# A minibinder against a bacterial GNAT family acetyltransferase

The starting design is an 81-residue minibinder that lays two helices against a bacterial acetyltransferase of the GNAT family, on a surface made largely of loops.

Target sequence: MNCEVNQTDTIWYSDNPNDMQLAVIHGYLTRSYWALGISDSLVEQSLKHSLCFGAFIGQQQIAFARVISDFSTFAYLADVFVLEGYRGLGISKQLIANILRHKNLQGLRRFMLCTSDAHGLYQQFGFTQAEQPQNLMALHRTTIYS

Starting binder sequence: PSLAQRRRIILAISDEIFRFIKRNLERAKREGDAELDAKARELGKALTEGADYERLKRLIEEIGGEDARRVIAAVEELRAQ

All structures and outcomes here are predictions, with no binding measurements behind them.

On binder helix 1, Arg7 hydrogen-bonds to the backbone of target Gly85 and rests against Gly85 and Tyr86. Binder Ile10 lies against target Glu84 and Gly85, and Ser14 hydrogen-bonds to target Arg31 and Glu84. Further along, binder Phe18 meets target Arg31 and Leu36, and binder Leu25 also reaches Leu36.

On binder helix 2, Lys45 leans on target Tyr33. Binder Thr48 sits against target Ser32, Tyr33 and Trp34, with its backbone hydrogen-bonded to Arg87. Binder Glu49 hydrogen-bonds to target Ser116 and touches the similarly charged Asp117.

Each candidate adds swaps to the current lead, the best design so far, and is compared with it. Swaps are always in the binder.

## Helix 1 and the target's Glu84 loop

The first candidate changes isoleucine 10 to proline and phenylalanine 18 to tryptophan. The modelled interaction gets weaker. No reliable bound arrangement emerges, so we can only reason from the old contacts. Proline lacks the backbone hydrogen that a helix relies on and may distort the stretch facing target Glu84 and Gly85, while tryptophan may crowd Arg31 and Leu36. Either could be responsible.

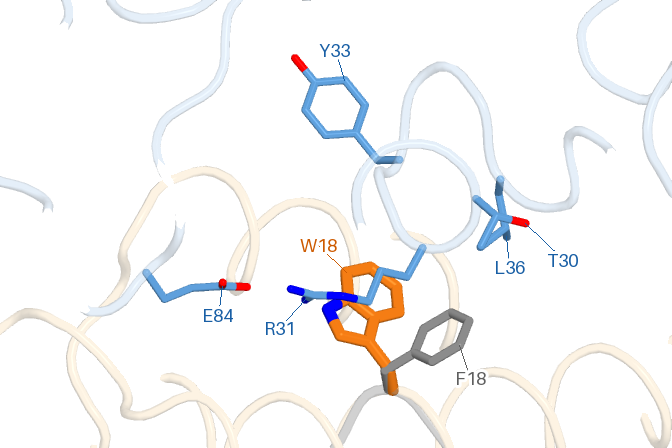
Phenylalanine 18 to tryptophan, overlaid on the earlier pose near target Arg31 and Leu36, with the old side chain gray, the new one orange and target residues blue. Each close-up shows one of several predicted models, with close polar atoms joined by dashes; the description keeps to bonds found in a majority of the models.

Next, leucine 3 to phenylalanine comes with arginine 7 to glutamate, and the pair is expected to hurt. Binder Leu3 only grazes target Asp9, whereas Arg7 bonds to the target's Gly85 backbone. The candidate cannot be placed with confidence, but glutamate reverses the charge and cannot donate that hydrogen bond, which is a plausible cost.

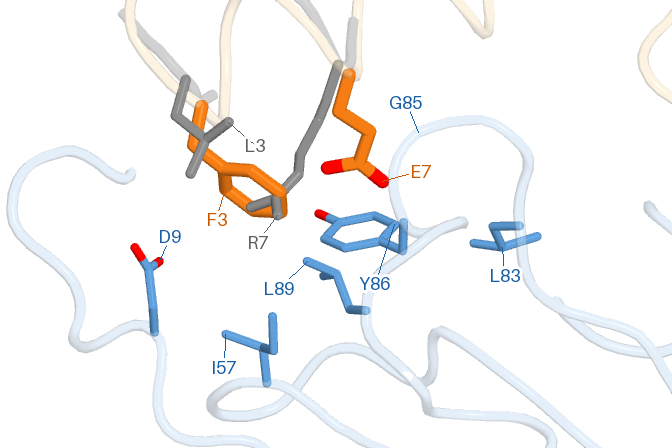
Arginine 7 to glutamate and leucine 3 to phenylalanine, overlaid on the earlier pose beside target Asp9, Gly85 and Tyr86.

Changing leucine 3 to proline and arginine 7 to isoleucine scores below the current lead. Its placement is again uncertain. Isoleucine brings no negative charge, yet it too lacks arginine's reach and hydrogen-bond donors, so these may be what the target's Gly85 region favors. The accompanying proline prevents a firm conclusion.

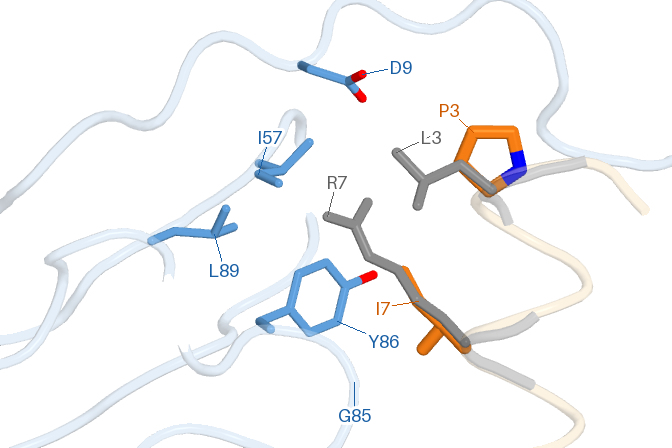
Arginine 7 to isoleucine and leucine 3 to proline, superimposed on the earlier pose near target Asp9, Gly85 and Tyr86.

With alanine 4 to histidine and serine 14 to tryptophan, predicted affinity decreases. Binder Ala4 has no consistent partner, but Ser14 places a small hydroxyl by target Arg31 and Glu84. A bulky indole may not fit that polar spot, although there is no dependable model of the new contacts to confirm it.

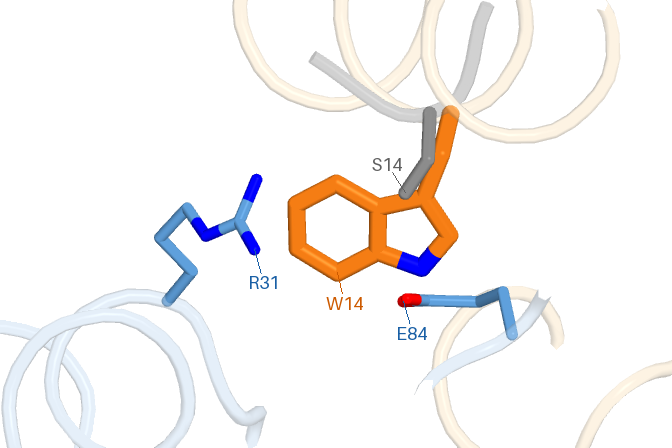
Serine 14 to tryptophan, with target Arg31 and Glu84.

Serine 14 to glutamate, combined with threonine 48 to histidine, is predicted to destabilize the complex. The binding geometry is unresolved. Glutamate would bring a negative charge close to target Glu84, and histidine would need room for a ring where threonine meets target Ser32, Tyr33 and Trp34.

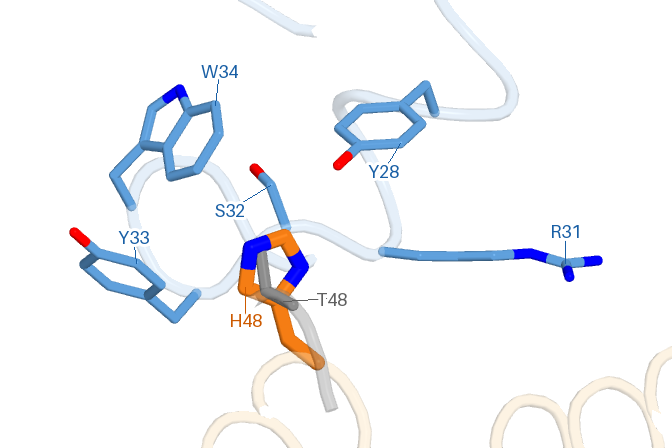
Threonine 48 to histidine, among target Tyr28, Ser32, Tyr33 and Trp34.

The following candidate takes leucine 3 to lysine and leucine 11 to asparagine, and the modelled interaction weakens. Both leucines are peripheral: Leu3 brushes target Asp9, and Leu11 brushes target Glu84 and Gly85. With no trustworthy new pose, these light contacts do not explain the result.

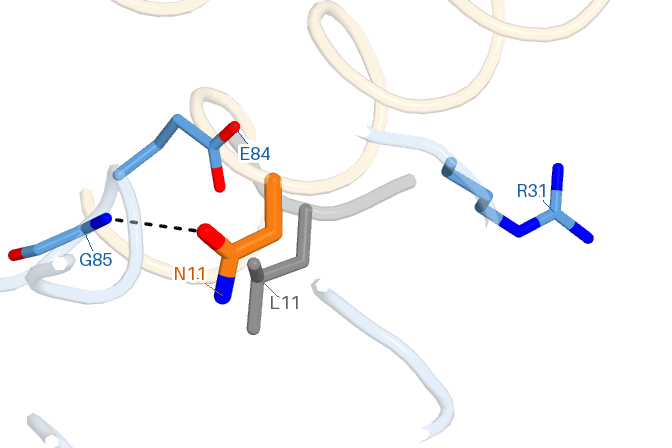
Leucine 11 to asparagine, near target Arg31, Glu84 and Gly85.

## Helix 2 and the surface around target Tyr33

Leucine 3 to phenylalanine, paired with lysine 45 to methionine, scores below the current lead, which is still the starting design. The model finds no convincing placement. Methionine could in principle lie against target Tyr33 as lysine does, and binder Leu3 hardly engages target Asp9, so the contacts offer no clear cause.

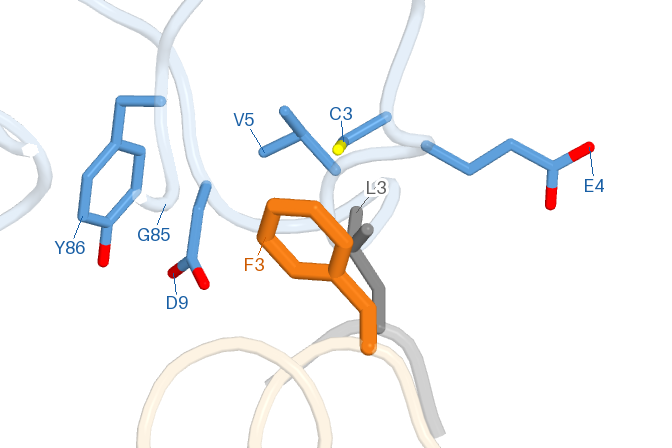
Leucine 3 to phenylalanine, with target Val5, Asp9 and Tyr86 among its neighbors.

Glycine 44 to leucine is then paired with lysine 45 to methionine. Predicted affinity increases greatly, and both swaps enter the current lead. Glycine, having no side chain, only skims target Tyr33, whereas leucine settles against Ser32, Tyr33 and Leu36. Binder Met45 maintains the contact with Tyr33.

Elsewhere, binder Asp15 gains a salt bridge to target Arg31, the binder's Thr48 backbone bonds to target Tyr28, and binder Glu49 reaches Tyr33, while binder Leu25 leaves Leu36. Leucine probably fills an open, partly nonpolar space, and it also favors a helix more than glycine does. Neither swap is tested alone, however, so methionine may share the credit.

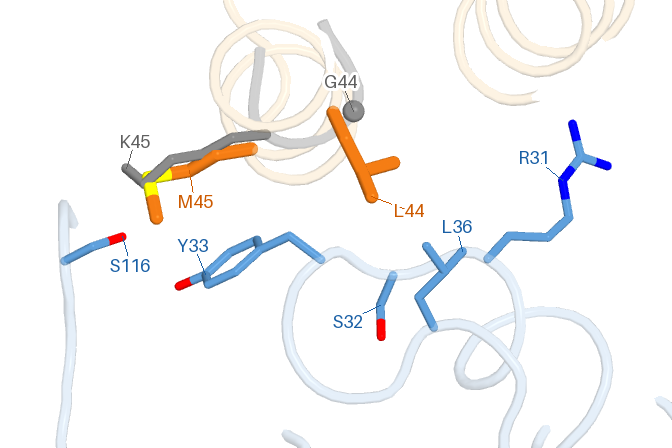
Glycine 44 to leucine and lysine 45 to methionine, facing target Ser32, Tyr33 and Leu36.

From this lead, phenylalanine 18 to aspartate and glutamate 49 to histidine are expected to hurt badly. No bound arrangement is well supported. Aspartate removes the binder's ring from target Arg31 and Leu36. Histidine removes a like charge near target Asp117, but may sacrifice the hydrogen bond to Ser116 and the contact with Tyr33. Charge pairings that look attractive on paper do not rescue this combination.

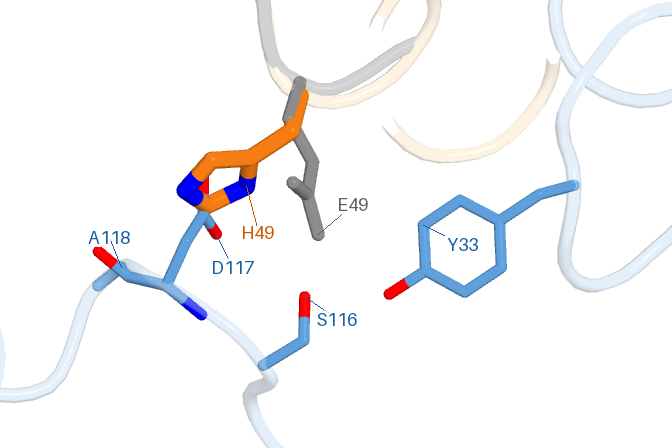
Glutamate 49 to histidine, overlaid on the earlier pose by target Tyr33, Ser116 and Asp117.

Leucine 44 to arginine, made alone, leaves the modelled interaction far weaker. The binder loses its well-defined position on the target. A long, charged side chain probably suits the surface of target Ser32, Tyr33 and Leu36 poorly, especially with Arg31 nearby. This single swap shows how sensitive position 44 is.

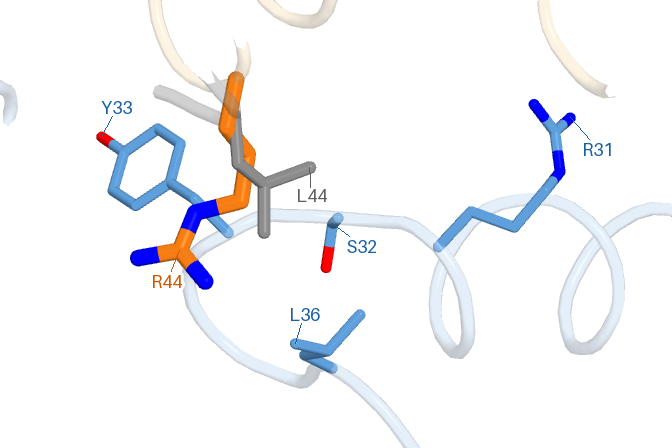
Leucine 44 to arginine, beside target Arg31, Ser32, Tyr33 and Leu36.

The candidate with phenylalanine 18 to tyrosine and leucine 44 to threonine scores far below the current lead. Binder Tyr18 keeps target Arg31 but loses Leu36, and binder Thr44 keeps target Tyr33 and Leu36 but loses Ser32. Binder Ser14 now touches target Glu84 without a hydrogen bond, and the binder's salt bridge to Arg31 and backbone bond to Tyr28 disappear. Both swaps put hydroxyls on nonpolar positions, which may loosen the fit across the interface.

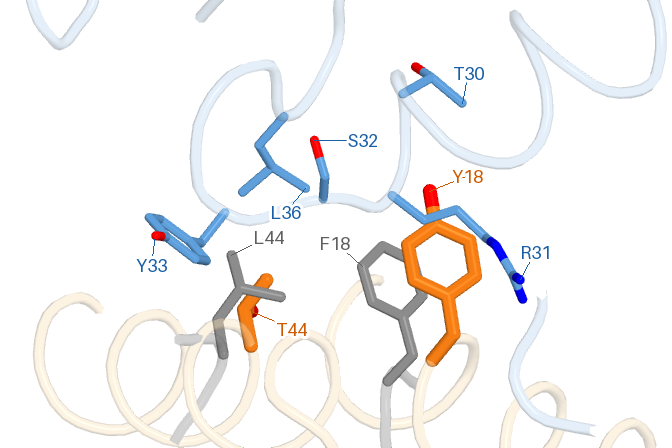
Leucine 44 to threonine and phenylalanine 18 to tyrosine, with target Arg31, Ser32, Tyr33 and Leu36.

Threonine 48 to alanine is predicted to destabilize the complex severely. In the current lead, threonine touches target Ser32, Tyr33 and Trp34 and hydrogen-bonds to the Tyr33 backbone. Alanine's side chain merely touches Tyr33, and its backbone bonds to target Arg87 in place of Tyr28. Binder Leu44 also loses target Ser32, and binder Glu49 loses Tyr33. Threonine's hydroxyl and extra bulk appear to help seat helix 2 against this loop.

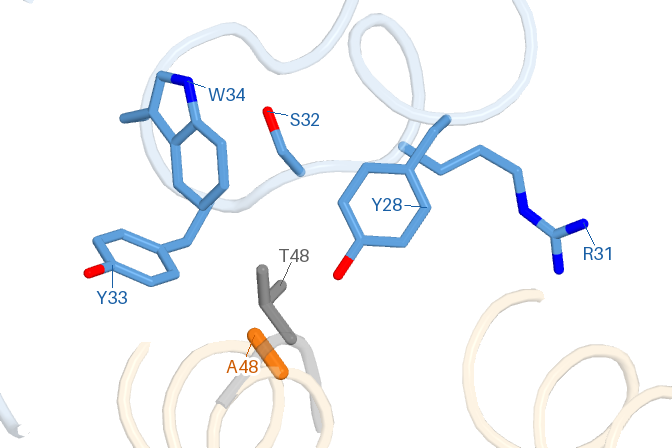
Threonine 48 to alanine, near target Tyr28, Ser32, Tyr33 and Trp34.

With alanine 4 to glutamate and threonine 48 to asparagine, the modelled interaction gets stronger, and both swaps are carried forward. Asparagine retains the hydrogen bond to the target's Tyr33 backbone and the contacts with Ser32 and Tyr33. It gives up Trp34, its backbone bond moves from Tyr28 to Arg87, and binder Glu49 leaves Tyr33.

Alanine causes those same shifts, which suggests that the side-chain hydrogen bond and the fit against Ser32 matter more. The contacts do not clearly explain the gain over threonine, though. Binder position 4 has no lasting target contact before or after, but an indirect contribution from glutamate remains possible.

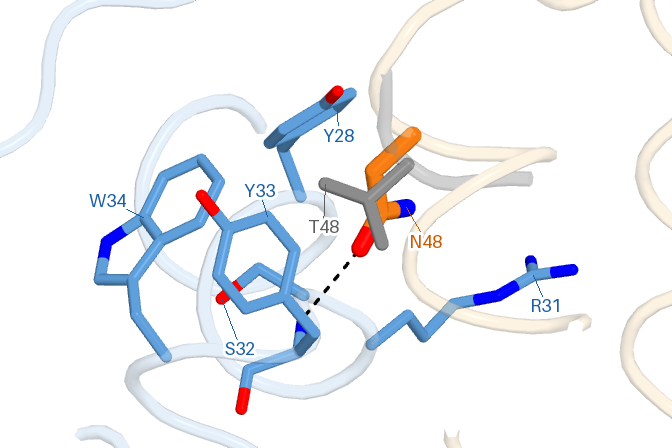
Threonine 48 to asparagine, alongside target Arg31, Ser32, Tyr33 and Trp34.

## Both helices around target Arg31 and Tyr28

Aspartate 15 to methionine is expected to help, and it joins the current lead. The salt bridge with target Arg31 gives way to methionine lying against that residue. Binder Asn48 gains a hydrogen bond to the Arg31 backbone, while binder Leu11 loses contact with target Glu84. Exposed salt bridges often contribute little because water competes for both charges, so covering arginine's hydrocarbon stem may be worth more here.

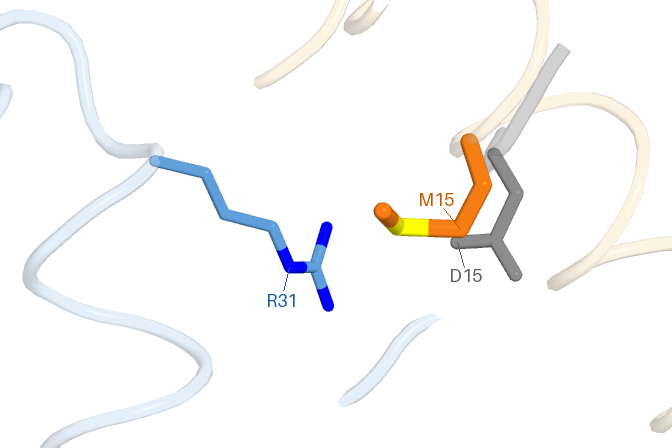
Aspartate 15 to methionine, next to target Arg31.

When arginine 7 goes to valine and methionine 15 to asparagine, predicted affinity decreases sharply. The complex has no reliable geometry. Valine's side chain cannot bond to the target's Gly85 backbone, consistent with the earlier replacements of Arg7, and the shorter, polar asparagine probably covers target Arg31 less well. Their effects cannot be separated.

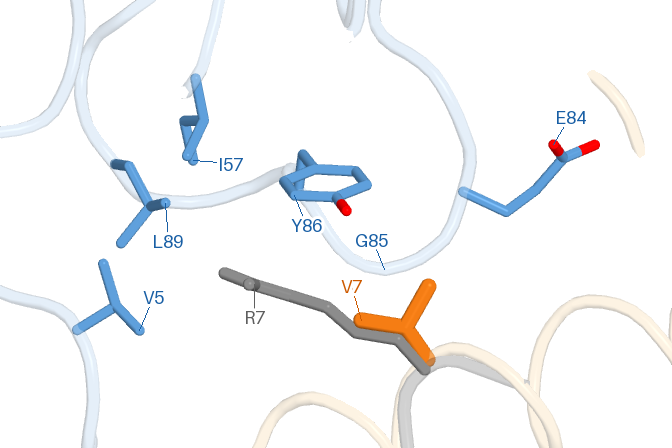
Arginine 7 to valine, superimposed on the earlier pose near target Glu84, Gly85 and Tyr86.

Leucine 3 to serine with asparagine 48 to tryptophan scores far below the current lead. Binder position 3 has no stable partner in either design. Tryptophan hydrogen-bonds to target Tyr28 and spreads across Tyr28, Tyr33, Trp34 and Asp117, but asparagine's bonds to the Arg31 and Tyr33 backbone vanish. Binder Ser14 and Glu49 lose their hydrogen bonds to target Glu84 and Ser116, and binder Leu44 leaves Ser32. The large ring may win its own contacts by displacing the rest of the binder.

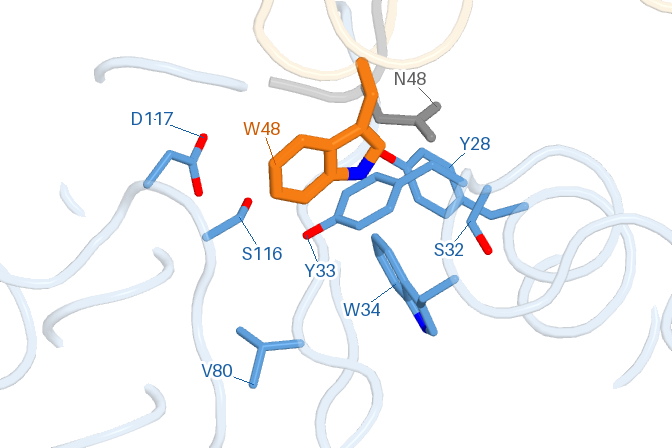
Asparagine 48 to tryptophan, among target Tyr28, Tyr33, Trp34 and Asp117.

## The interface as a whole

The best design carries alanine 4 to glutamate, aspartate 15 to methionine, glycine 44 to leucine, lysine 45 to methionine and threonine 48 to asparagine. Its modelled interaction is far stronger than the starting design's, and its interface is predicted with confidence.

Final binder sequence: PSLEQRRRIILAISMEIFRFIKRNLERAKREGDAELDAKARELLMALNEGADYERLKRLIEEIGGEDARRVIAAVEELRAQ

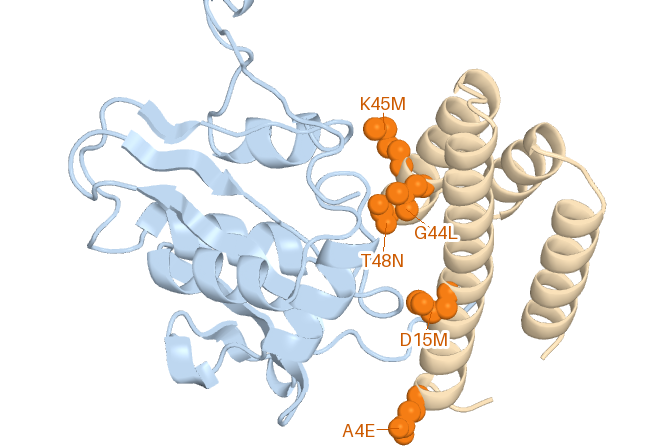
The final complex, with the target pale blue, the binder pale orange and the side chains that differ from the start as orange spheres.

On binder helix 2, the predictions favor nonpolar side chains around target Tyr33: leucine at 44, which also reaches Ser32 and Leu36, accompanied by methionine at 45. At 48 they favor a compact polar side chain that hydrogen-bonds to the target backbone, such as asparagine.

On helix 1, they favor methionine at 15 against target Arg31. They also support keeping binder Arg7 and Ile10 at the target's Gly85, a small hydrogen-bonding residue at 14 by Glu84, and phenylalanine at 18 across Arg31 and Leu36. The case for these, and for binder Glu49 by target Ser116, is less certain because they change only in paired swaps.

The predictions argue against charged or polar replacements at 18 and 44, very small or bulky residues at 48, bulk or negative charge at 14, and proline within helix 1.